# Mutating a minibinder against an amidohydrolase

The surface this binder covers, on an amidohydrolase from Pseudomonadota, combines an exposed strand edge, a helical patch rich in aromatic side chains, and a partly polar loop. The strand offers backbone hydrogen bonds, while the aromatic rings offer broad faces for packing.

Target sequence: MIGAHLYPHWFDLPPDHAKYYPFYAKCCELGVPIQMQVGQSMVYAKEQPMRSVGRPILLDGIACDFPELKLIGIHVGIPWTDEMIAMAWKHENVFIGSDAHSPKYWPPAFVNYINSYGQDKVLFGTDFPVLGFKRTMDEVLALGLRADPLRKFLRDNALRVYAIK

Starting 84-residue minibinder: SSLMLMFLRDKNGNPGILYPPEDDNADPELAKYAEELAEAAKNGDKSAVEKAKKLIKRAKEQGEPKQMIQHLERFLEEIKAQQQ

Every structure and every effect on binding described here is computed rather than measured.

At the start, binder Phe7 and Arg9 pair through their backbones with target His5 and Gly3. Binder Met4, Met6, Leu18 and Pro20 gather around target Phe23, while binder Phe7, Pro65, Gln67, Met68 and His71 surround target Trp10. Each mutant is compared with the parent sequence, meaning the best design so far, and all mutations are in the binder.

## Met4→Tyr, Pro65→Leu and Arg74→Ala

After these mutations, the binder is predicted to bind far more loosely. In the parent sequence, Met4 nestles among target Phe11, Lys19, Tyr20 and Phe23, Pro65 meets target Trp10, and Arg74 grazes target Pro129. The mutant cannot be placed reliably. A rigid tyrosine may fit poorly where flexible methionine sat, but any of the three could be responsible.

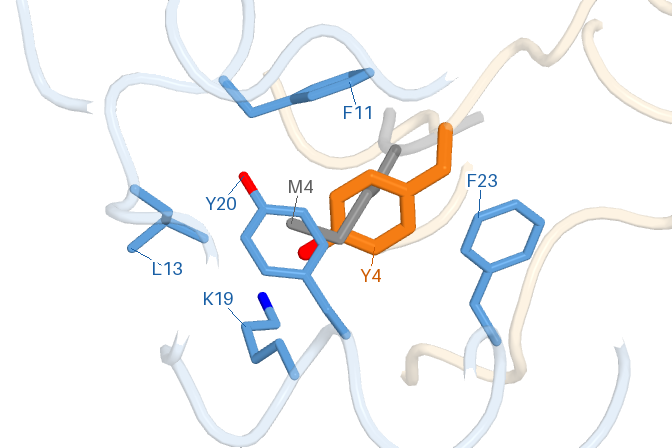
Met4→Tyr, with the old side chain gray, the new one orange, and target Phe11, Leu13, Lys19, Tyr20 and Phe23 blue. Dashes in these pictures mark polar contacts in a single prediction; only those that persist from model to model count as bonds in the text.

## Phe7→Ile, Gln67→Trp and His71→Phe

In this mutant, the predicted interaction is weakened. Ile7 keeps the strand pairing, and Trp67 gains a hydrogen bond to the backbone of target Trp10 but leaves target Val43. Position 71 loses target Tyr7, and binder Pro65 slips off target Trp10. The new contacts apparently fail to compensate, though no single mutation can be blamed.

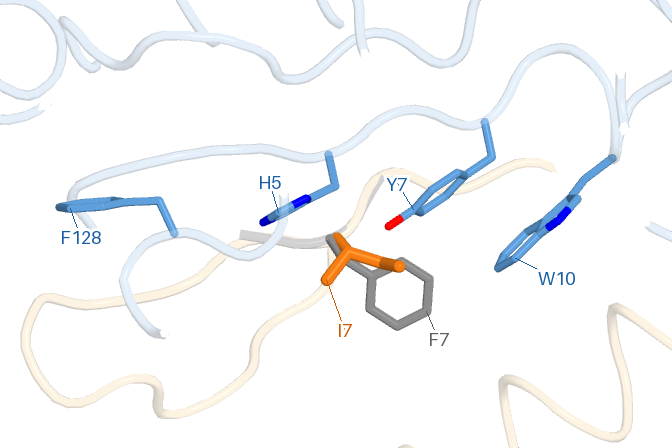
Phe7→Ile beside target His5, Tyr7, Trp10 and Phe128.

## Arg9→Ala, Pro20→Asp and Met68→Val

With this trio, modelled binding deteriorates sharply. Originally, Arg9 touches target Phe128, Pro20 rests on target Phe23, and Met68 lies against target Trp10 and Phe11. No dependable complex emerges. Shorter side chains and a charge beside an aromatic face are both plausible costs.

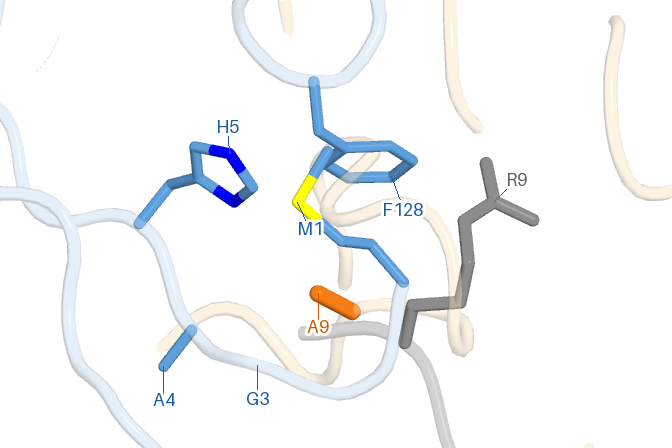
Arg9→Ala overlaid on the earlier pose, with target Met1, Gly3, Ala4, His5 and Phe128.

## Leu8→Phe

The Leu8→Phe mutant is predicted to bind more strongly than the parent sequence. Leucine at this strand position contacts target Ala4; phenylalanine keeps that contact and also reaches target Leu30. The larger ring probably covers hydrophobic surface that leucine leaves open.

Elsewhere, binder Arg9 trades target Phe128 for Met1, and binder Lys11 meets target Gly31. Binder Met6 swaps target Ile34 for Lys26, and binder Gln67 loses target Met50. Phe8 is carried forward.

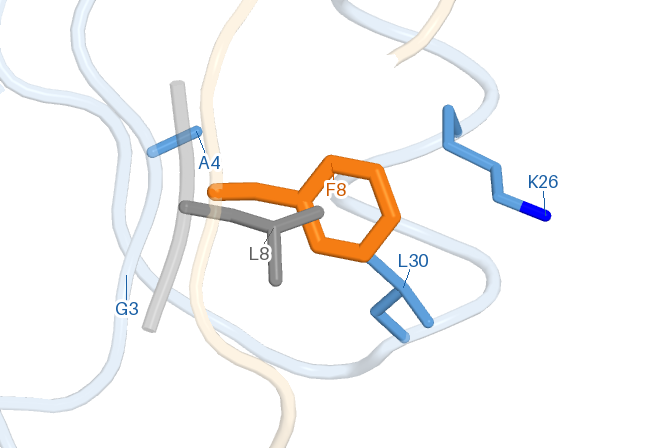
Leu8→Phe with target Gly3, Ala4, Lys26 and Leu30.

## Met6→Phe

The computed effect of Met6→Phe is unfavorable for binding. On the same strand, methionine touches target Ala4, Phe23, Lys26 and Cys27. The ring gives up target Lys26 and adds Leu6 and Ile34, while binder Met68 loses target Phe11. Extra bulk in this enclosed spot may disturb neighboring packing, and methionine stays.

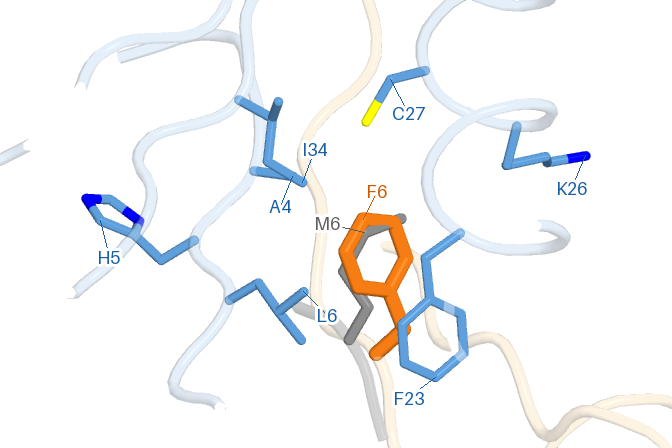
Met6→Phe among target Ala4, His5, Leu6, Phe23, Lys26, Cys27 and Ile34.

## Pro65→Ser

After Pro65→Ser, the binder is expected to bind about as before. The loop proline leans on target Trp10, whereas serine only brushes target Gln48. Binder Phe7 also loses target Trp10, and binder Glu64 loses its hydrogen bond to target Gln48. These contacts seem dispensable here, but with no gain, proline remains.

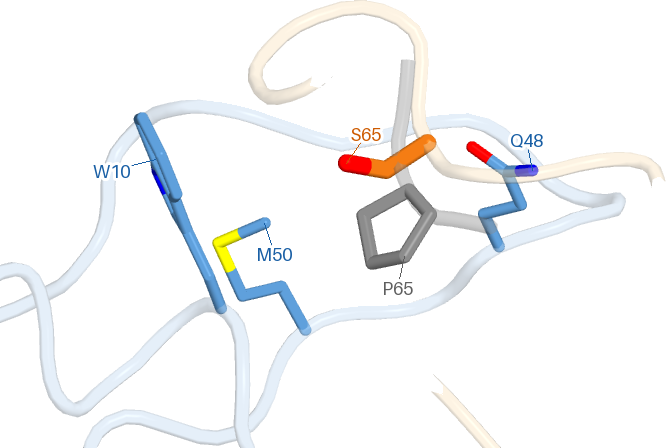
Pro65→Ser near target Trp10, Gln48 and Met50.

## Arg9→Tyr

In the Arg9→Tyr mutant, the modelled interaction is weakened. Tyrosine retains the backbone bond to target Gly3 and the contact with target Met1, but loses target Ile2. It also replaces a flexible, charged side chain with a ring, so the missing contact need not be the cause.

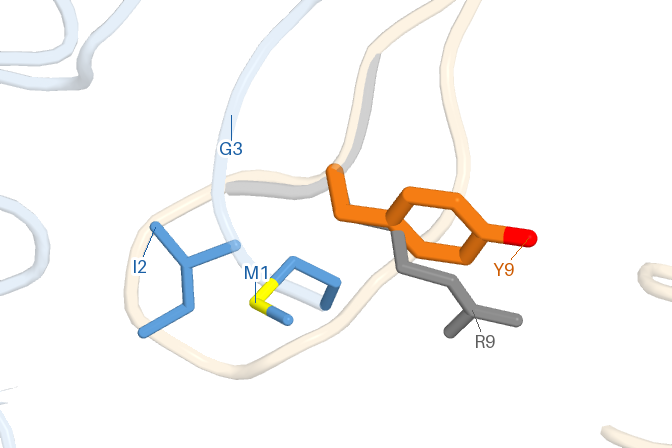
Arg9→Tyr beside target Met1, Ile2 and Gly3.

## Leu3→Ile

For Leu3→Ile, predicted binding persists essentially unchanged. Both side chains only skim target Phe11 from a binder loop, consistent with a conservative swap at the rim. The parent sequence keeps leucine.

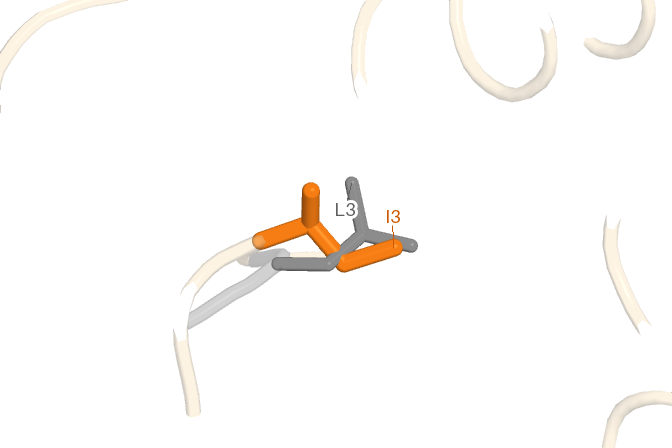
Leu3→Ile, with no target residue close enough to draw.

## Arg9→Asn

The Arg9→Asn mutant is expected to bind about as strongly as the parent sequence. Like tyrosine, asparagine keeps target Gly3 and Met1 and loses Ile2, so that loss alone cannot explain tyrosine's result. Polarity may matter more than length or charge here. Arginine is retained.

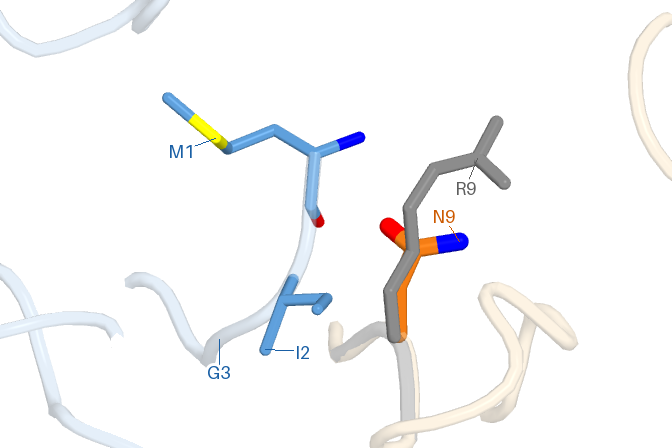
Arg9→Asn beside target Met1, Ile2 and Gly3.

## Leu3→Glu

The predicted effect of Leu3→Glu is strongly unfavorable for binding. Leucine makes only glancing contact with target Phe11, yet glutamate leaves the binder without a credible placement. The contacts do not explain so large a change. Since isoleucine is tolerated, this spot may prefer a hydrophobic residue or disfavor negative charge.

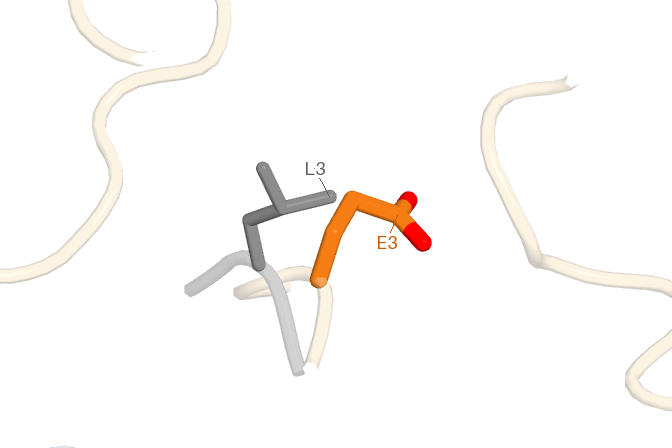
Leu3→Glu, with no target residue near enough to show.

## Leu18→Lys, Asn25→Tyr and Gln67→Ile

After these mutations, the binder is expected to bind much more loosely. In the parent sequence, Leu18 on the second strand covers target Phe23 and Lys26, Gln67 meets target Trp10 and Val43, and Asn25 has no lasting contact. The mutant's position is uncertain. Lys18 could repel target Lys26, although its effect is not isolated.

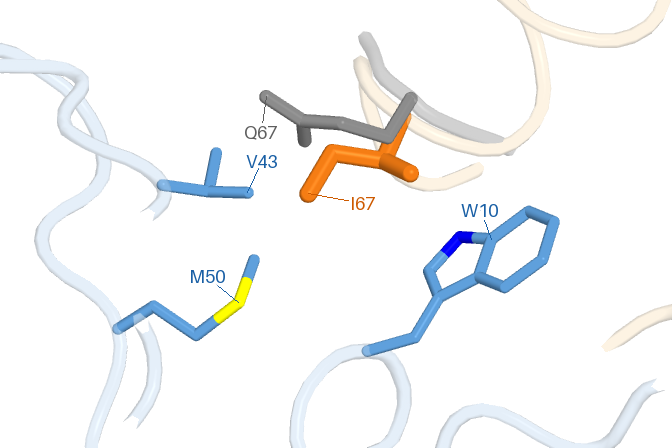
Gln67→Ile with target Trp10, Val43 and Met50.

## Leu5→Arg, Phe7→Trp and Gln67→Asn

In this mutant, the computed interaction is greatly weakened. Leu5 originally sits at the fringe of target Leu6, Phe11 and Phe23, while binder Phe7 and Gln67 both touch target Trp10. Without a trustworthy model of the complex, the added charge, larger ring and shorter amide all remain suspects.

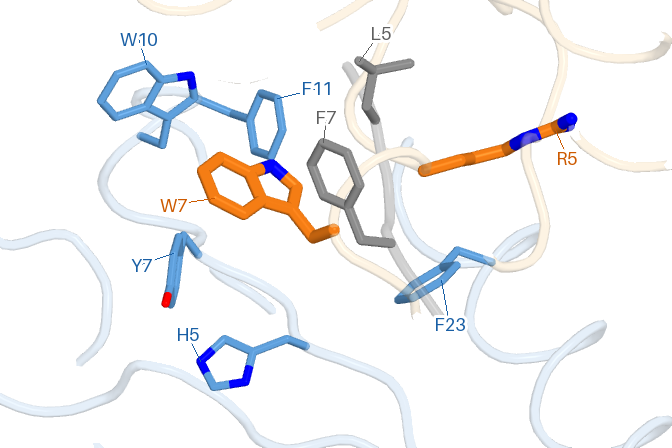
Phe7→Trp and Leu5→Arg with target His5, Tyr7, Trp10, Phe11 and Phe23.

## Arg9→Leu

For Arg9→Leu, computed binding deteriorates severely. Arginine lies along target Met1 and Ile2 and pairs with Gly3, but the leucine mutant finds no convincing arrangement. Leucine could make the same backbone bond, so this result, alongside tyrosine and asparagine, suggests a preference for strongly polar side chains.

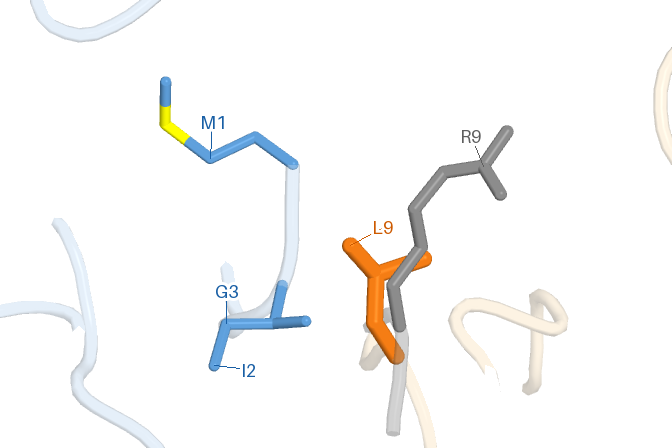
Arg9→Leu overlaid on the earlier pose, with target Met1, Ile2 and Gly3.

## Tyr33→His

The Tyr33→His mutant is predicted to bind about as well as the parent sequence. Neither residue, on the binder's first helix, touches the target consistently. Binder Pro65 picks up target Met50 without evident benefit, and the mutation is not kept.

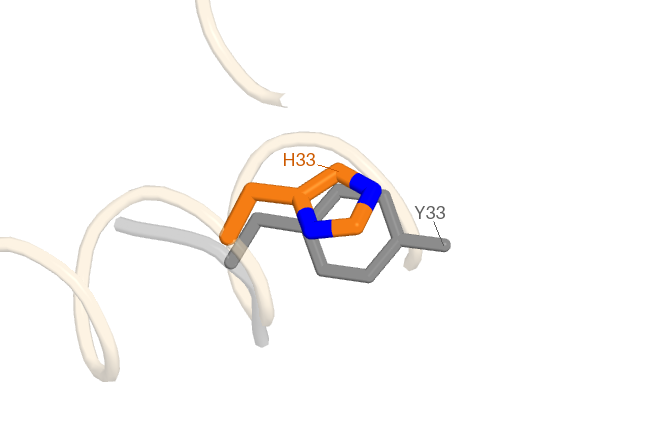
Tyr33→His, with no target residue within drawing range.

## Glu64→Tyr

The modelled effect of Glu64→Tyr is highly unfavorable for binding. This loop position keeps its backbone hydrogen bond to target Gln48. The losses appear elsewhere: binder Met6, Arg9 and Lys11 let go of target Lys26, Met1 and Gly31, respectively. Replacing an acid with a bulky ring may shift how the binder sits, but the local contacts offer no explanation.

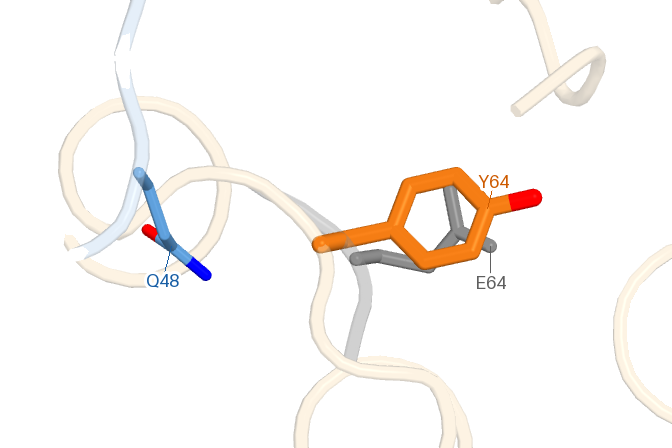
Glu64→Tyr beside target Gln48.

## Met4→Ile, Phe7→Met and Tyr19→Val

After these mutations, the binder is predicted to bind more tightly. Ile4 keeps methionine's contacts with target Phe11, Lys19, Tyr20 and Phe23. Met7 preserves the backbone bond to target His5 and the packing against Trp10. Val19 lightly brushes target Phe23, where tyrosine had no stable contact.

Binder Asp23 also gains a salt bridge to target Lys19, while binder Met6 and Met68 lose target Lys26 and Phe11, respectively. More compact side chains may let the binder's loop settle closer, but the credit belongs to the group. All three are carried forward.

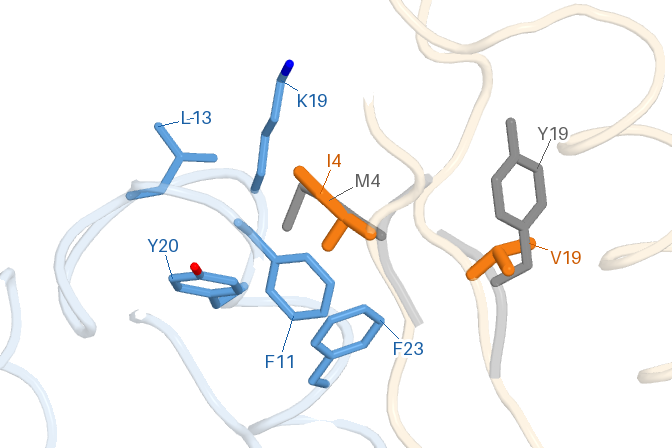
Met4→Ile and Tyr19→Val with target Phe11, Leu13, Lys19, Tyr20 and Phe23.

## The resulting design

The best design combines Met4→Ile, Phe7→Met, Leu8→Phe and Tyr19→Val. It is predicted to bind far better than the starting design, and its interface is modelled with confidence.

Final sequence: SSLILMMFRDKNGNPGILVPPEDDNADPELAKYAEELAEAAKNGDKSAVEKAKKLIKRAKEQGEPKQMIQHLERFLEEIKAQQQ

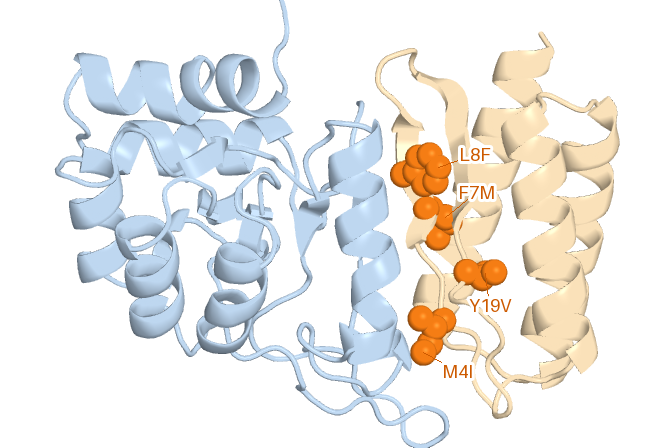
The final complex, with the target pale blue, the binder pale orange, and side chains that differ from the start as orange spheres.

## What this target wants

The predictions favor a binder strand whose backbone pairs with target His5 and Gly3 through positions 7 and 9. Along it, they favor flexible methionine at 6, an aromatic ring at 8 reaching target Leu30, and polar arginine or asparagine at 9.

In the models, nonpolar binder residues at 4, 6, 18 and 20 cover target Phe23, with Ile4, Met7 and Val19 supported only as a set. Binder Met7, Pro65, Gln67, Met68 and His71 enclose target Trp10, though serine is tolerated at 65. At the edges, binder Asp23 and Lys66 form salt bridges with target Lys19 and Glu47, although neither pair is tested directly.

The predictions argue against phenylalanine at binder position 6, leucine or tyrosine at 9, glutamate at 3 and tyrosine at 64. They favor added bulk where uncovered hydrophobic surface lies within reach, and caution where a side chain is already enclosed.